The target is a peptidase C39-like domain-containing protein from Eubacteriales, possibly one domain of the full protein: MIKKIPKETTTYHFYNANPKGRRTTDCVVRAICTALEQDYNTTVMELAEMQCKTGFDDGDKKLYDKYLQSKGWVKHNQPKKRDNTKFTGKEFCKELNCNIAAVGVTVIANIGGHHIVCIKEHYDGDAYGLHKVYDIWDSTDGCIGNYWTKAR

The starting design is an 81-residue minibinder: QNSTIRLIPPGETNEELKAWLKRMLAKFKKDLAKAKKSGKEDAPEVIEILEIKIKQTKMVQKILKEEGELSEETKEEFNMN

The site centers on a helical stretch of the target running from K94 to A102. The binder's second helix lies against N97, C98 and I100 there, while its first helix reaches the target's V103 and a loop carrying Y128. The binder's N-terminal segment runs past the target's L96 and Y147, and its C-terminal tail sits by N99.

Every structure and outcome here is computed, with no assay behind it. Each mutant is built on the best design so far, the incumbent, and judged against it. Edits always refer to binder residues.

We begin with N2E, P10W and F28A. The bottom line is much poorer predicted binding. In the first helix, F28 rests against the target's I100 and V103, and alanine is too short to reach either. E2 only grazes the target, and W10, like the proline before it, finds no steady partner. The lost hydrophobic contact is a plausible cause, though the edits are not tested separately.

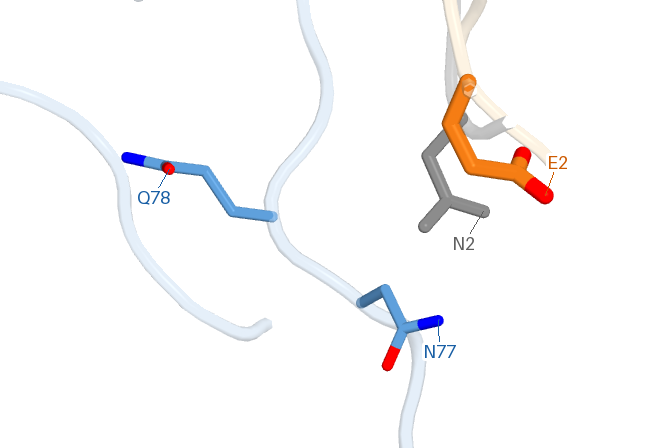
N2E near the target's N77 and Q78, with the old side chain in gray, the new one in orange and target residues in blue. Only one of the repeated predictions is pictured each time, with dashes for its possible hydrogen bonds; the text goes by what most predictions agree on, which may be fewer bonds.

M24F and F78L, placed in the incumbent, leave modelled binding about where it was. Phenylalanine at 24 meets the target's V103 just as methionine does. L78 makes a backbone hydrogen bond to the target's N99, while the binder's neighboring N79 loses its hold on that residue. The exchange may simply even out, and the incumbent stays.

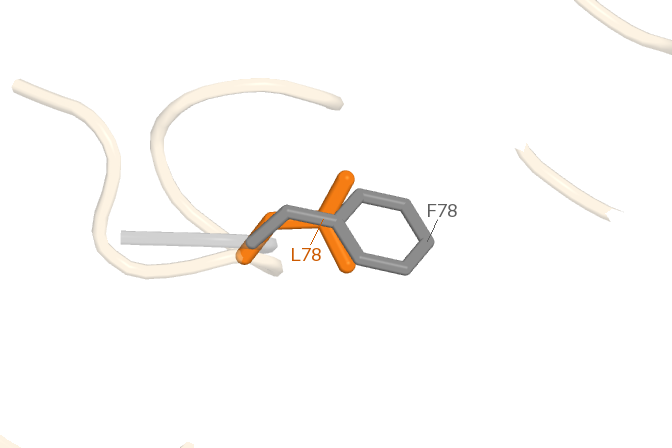
F78L, with no target residue close enough to be drawn.

For predicted binding, L7F is inconsequential. In the N-terminal segment, L7 nestles against the target's L96, A101 and A102. The ring keeps those partners and adds N99 and V105, so there seems to be room for it, but touching more of the target brings no clear gain. Leucine stays.

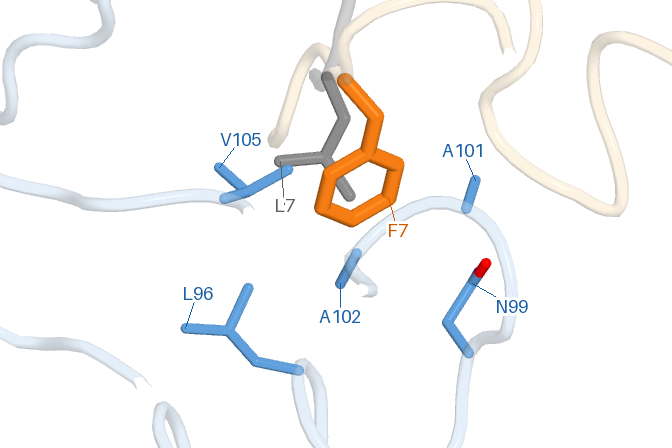
L7F among the target's L96, N99, A101, A102 and V105.

If the binder takes on P9Q, E45K and I52T, its engagement with the target will likely be impaired. Q9 finds new hydrogen bonds to the target's R152 and the backbone of A101. In the second helix, however, K45 gives up the glutamate's hydrogen bond to the target's T10 and puts positive charge near K94. The smaller, more polar T52 hardly reaches the target's C98, which isoleucine covers. These costs appear to outweigh the new bonds.

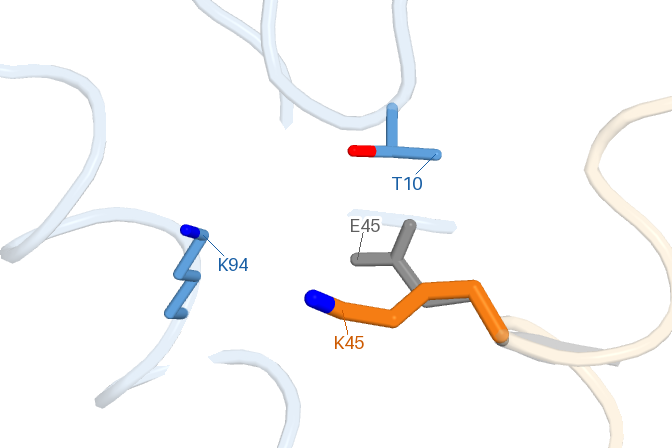
E45K beside the target's T10 and K94.

The predicted affinity with I8K, P9K and Q56R trails the incumbent's. I8 loses its nonpolar contact with the target's A151, and both new lysines merely brush a region that includes the positively charged R152. Q56 hydrogen bonds to the target's backbone at C98 and I100 and also leans on I100, whereas arginine keeps only the C98 bond. The shorter amide may suit that spot better.

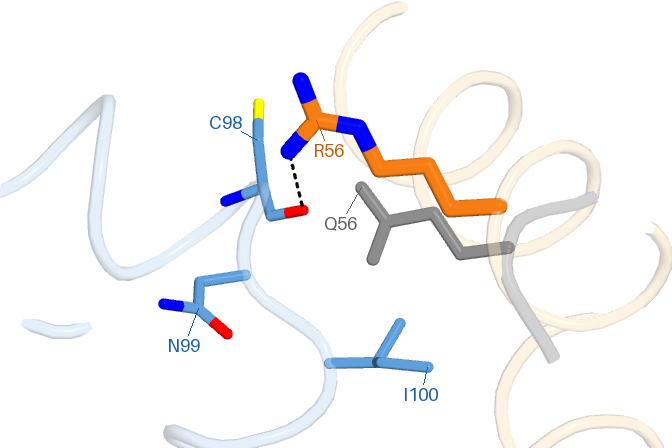
Q56R with the target's C98, N99 and I100.

With N2T, R6Y and P9A, the bottom line is essentially unchanged predicted binding. Position 6 bonds to the target's Y147 through its backbone, which tyrosine can do as well as arginine. T2 only skims the target's R82, and position 9 has no steady contact before or after. None of these edits is kept.

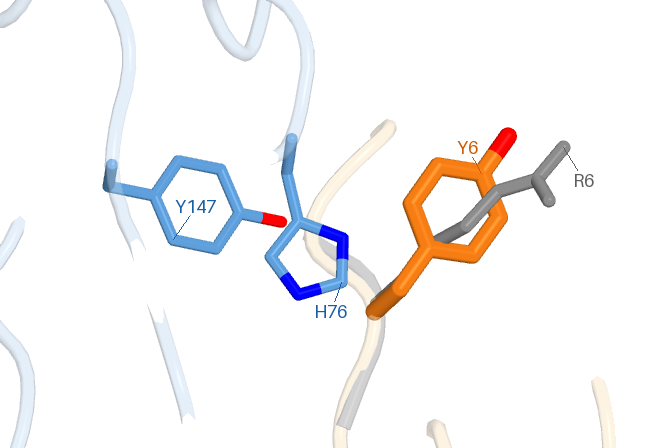
R6Y near the target's H76 and Y147.

N79S shifts modelled binding favorably and gives us a new incumbent. Serine gives up the asparagine's hydrogen bond to the target's N99 and scarcely touches it, yet the binder as a whole settles into a different pose. Its I5 moves from the target's F92 and E95 to V105 and T149, L7 picks up I100, and R6 lets go of Y147. The benefit probably comes from this repositioning, since the local contacts do not explain it.

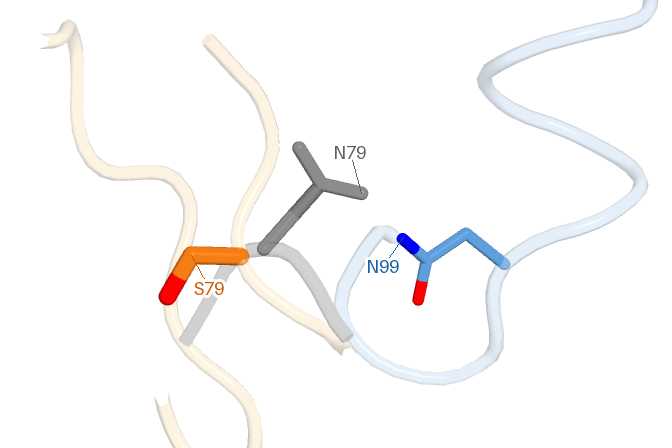
N79S next to the target's N99.

The pair L7H and I49R is very harmful to predicted binding. Histidine brings a polar ring to a hydrophobic spot, keeping the target's A101 and reaching V105 but losing I100. In the second helix, I49 lies against the target's N97 and L130. Arginine leaves L130 and sets its charge beside K94, whose salt bridge with the binder's E48 disappears. Both edits could contribute.

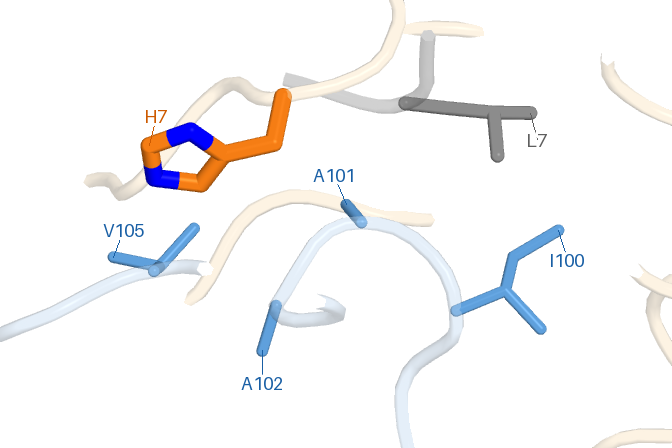
L7H with the target's I100, A101, A102 and V105.

Give the binder L7M and E45I, and its engagement is expected to weaken. Methionine retains the target's A101 but slips off I100. Isoleucine at 45 has no polar group to bond with the target's T10 and is left barely in reach of it. Both edits to E45 have now cost that hydrogen bond, though each came with other changes.

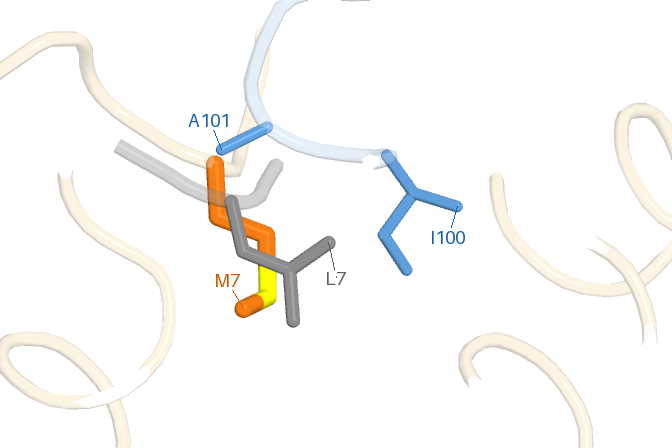
L7M by the target's I100 and A101.

With L50W, K53F and Q56I, computed affinity falls far short of the incumbent's. The new side chains do find partners: W50 lies on the target's Y128, F53 spreads across C98, N99, I100 and V103, and I56 stays on I100. But isoleucine cannot make the glutamine's hydrogen bonds to the target's backbone, and the pose shifts, undoing contacts that the binder's I5 and L7 gained with N79S. Extra hydrophobic bulk seems a poor substitute for the polar fit of this helix.

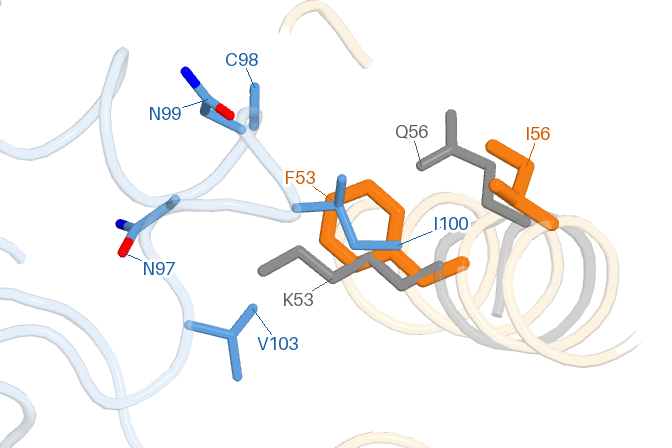
K53F and Q56I with the target's N97, C98, N99, I100 and V103, the old binder laid onto the new pose.

The bottom line on N81W is that predicted binding is about the same. The terminal asparagine only grazes the target's P79, while tryptophan settles among P79, F87, F92, E95, L96 and Y147. Elsewhere, the binder's T4 gains a hydrogen bond to Y147 and its E48 loses the salt bridge to K94. The contacts do not explain why so much new packing yields so little, and the edit is dropped.

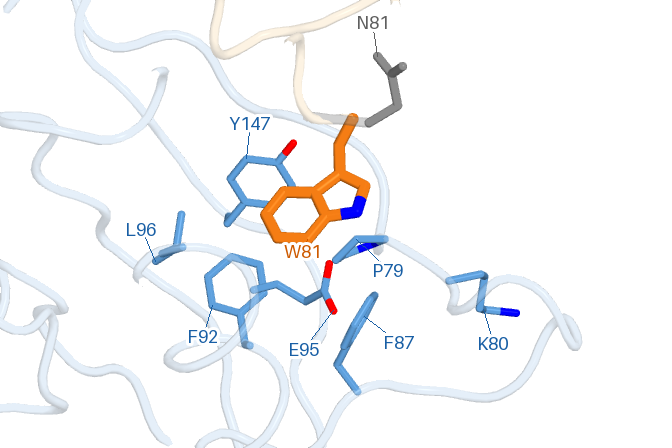
N81W among the target's P79, K80, F87, F92, E95, L96 and Y147.

Placed in the incumbent, R23E and D31N move predicted binding in a favorable direction, and both are carried forward. Position 23 has no steady target contact either way. N31 keeps the aspartate's contact with the target's Y128 and adds a hydrogen bond to its backbone, and the binder's K40 gains a salt bridge with D126. A neutral residue may sit more comfortably than an acid by this aspartate-bearing loop, although R23E could also play a part.

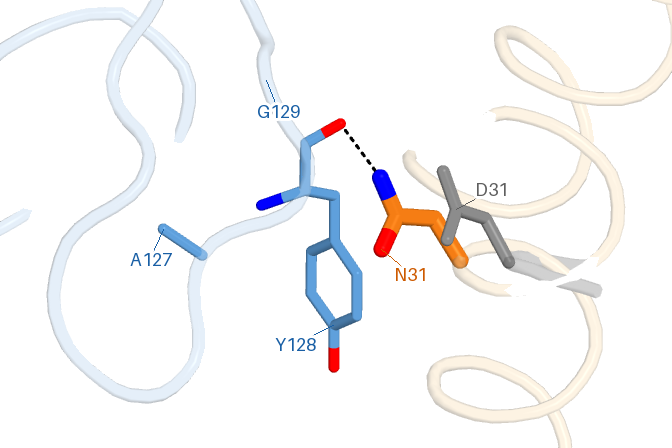
D31N beside the target's A127, Y128 and G129.

For modelled binding, I5V, P9Y and M80V are strongly detrimental. The shorter V5 holds the target's A101 and V105 but no longer reaches T149. In the tail, V80 keeps the target's L96 and picks up F92, while losing the methionine's contacts with E95 and N99. Y9 adds a hydrogen bond to the target's R152, but the binder's L7 and W20 both lose their contacts with that residue. Shortening the side chains at both ends of the binder may loosen the fit.

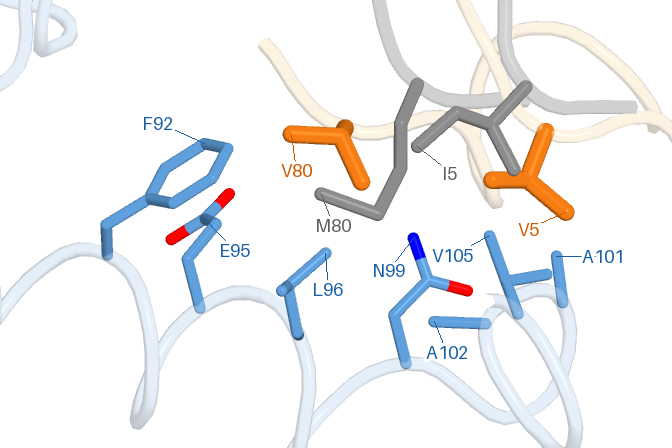
I5V and M80V with the target's F92, E95, L96, N99, A101, A102 and V105.

If the binder adopts W20R, N31Y and E66D, its engagement will likely be enhanced, so this mutant becomes the incumbent. R20 gives up the tryptophan's contacts with the target's V103 and R152, and position 66 remains away from the interface. Y31 trades the asparagine's hydrogen bond for broader contact with the target's Y123, A127 and Y128. Nearby, the binder's K27 gains a hydrogen bond to Y123 and its K34 a salt bridge with D126. A closer fit along this loop is the likeliest explanation, though no mutant isolates N31Y.

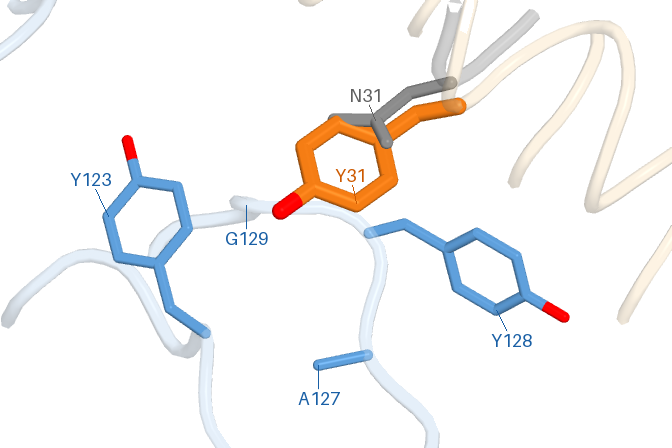
N31Y against the target's Y123, A127, Y128 and G129.

The affinity predicted for S3V, I49Y and M80W is below the incumbent's. Valine lacks the serine's hydroxyl, and position 3 loses both its hydrogen bond to the target's K75 backbone and its contact with H76. Y49 keeps the isoleucine's partners and adds the target's C98. W80 stays with the target's N99 but exchanges E95 and L96 for F92 and Y147. The binder's K34 also loses its salt bridge to D126, so the cost may be spread across the interface.

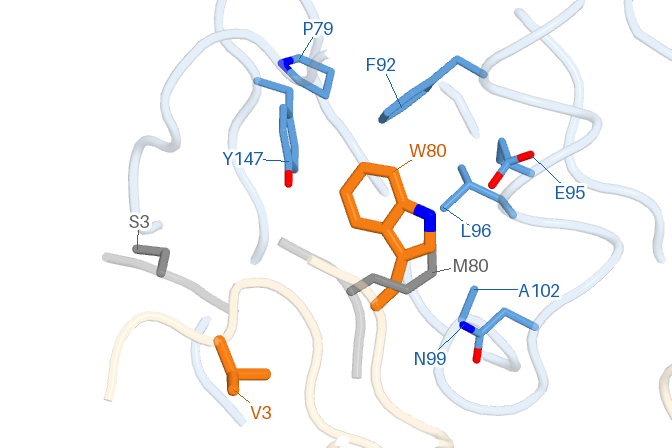
M80W and S3V, with the target's P79, F92, E95, L96, N99, A102 and Y147.

For R6F, M24L and Y31W, the bottom line is a large drop in predicted binding. Position 6 only brushes the target's A101 with either side chain. L24 loses the methionine's contact with the target's I100 and hardly reaches V103. W31 keeps the target's Y123 and Y128 but swaps A127 for G129, while the binder's K27 loses its bond to Y123 and F28 comes off V103. The first helix seems to sit less snugly, whether because of the shorter leucine, the larger ring or both.

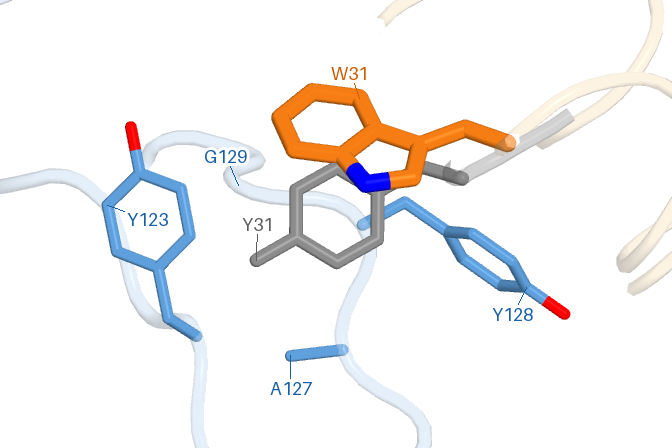
Y31W with the target's Y123, A127, Y128 and G129.

The best design overall carries W20R, R23E, D31Y, E66D and N79S. Its predicted binding is far better than the starting design's, and its interface is modelled with confidence: QNSTIRLIPPGETNEELKARLKEMLAKFKKYLAKAKKSGKEDAPEVIEILEIKIKQTKMVQKILKDEGELSEETKEEFSMN

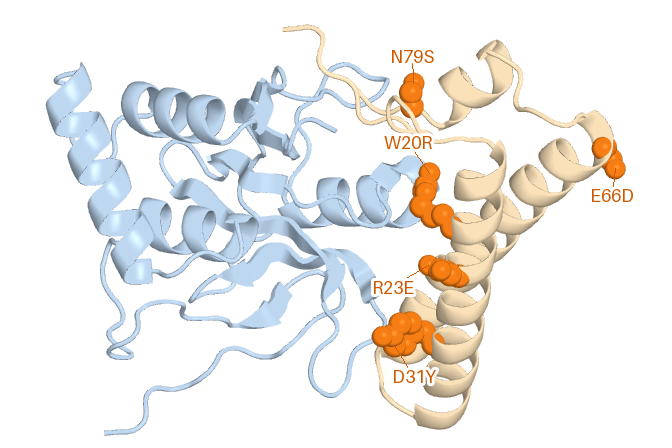
The final complex, with the target in pale blue, the binder in pale orange and the side chains that differ from the start as orange spheres.

The predictions favor a binder that covers the target's hydrophobic I100, A101, V103 and V105 with well-sized nonpolar side chains, here I5, L7, M24 and F28. At the target's Y123 to Y128 loop, they favor tyrosine at binder position 31, with K27 bonding to Y123 and K34 and K40 pairing with D126. The second helix needs mixed chemistry: E45 for the target's T10, isoleucines at 49 and 52 for N97 and C98, and K53 and Q56 to hydrogen bond with the target's backbone. At the ends of the binder, the preferred residues are S3, a small serine at 79 and M80.

Most of the warnings come from combined edits and are therefore tentative. The predictions argue against placing positive charge near the target's K94, shortening the binder's hydrophobic anchors, and giving up the hydrogen bonds of E45 or Q56. They also show no gain from simply adding a larger aromatic at binder position 7 or 81, even when it touches more of the target.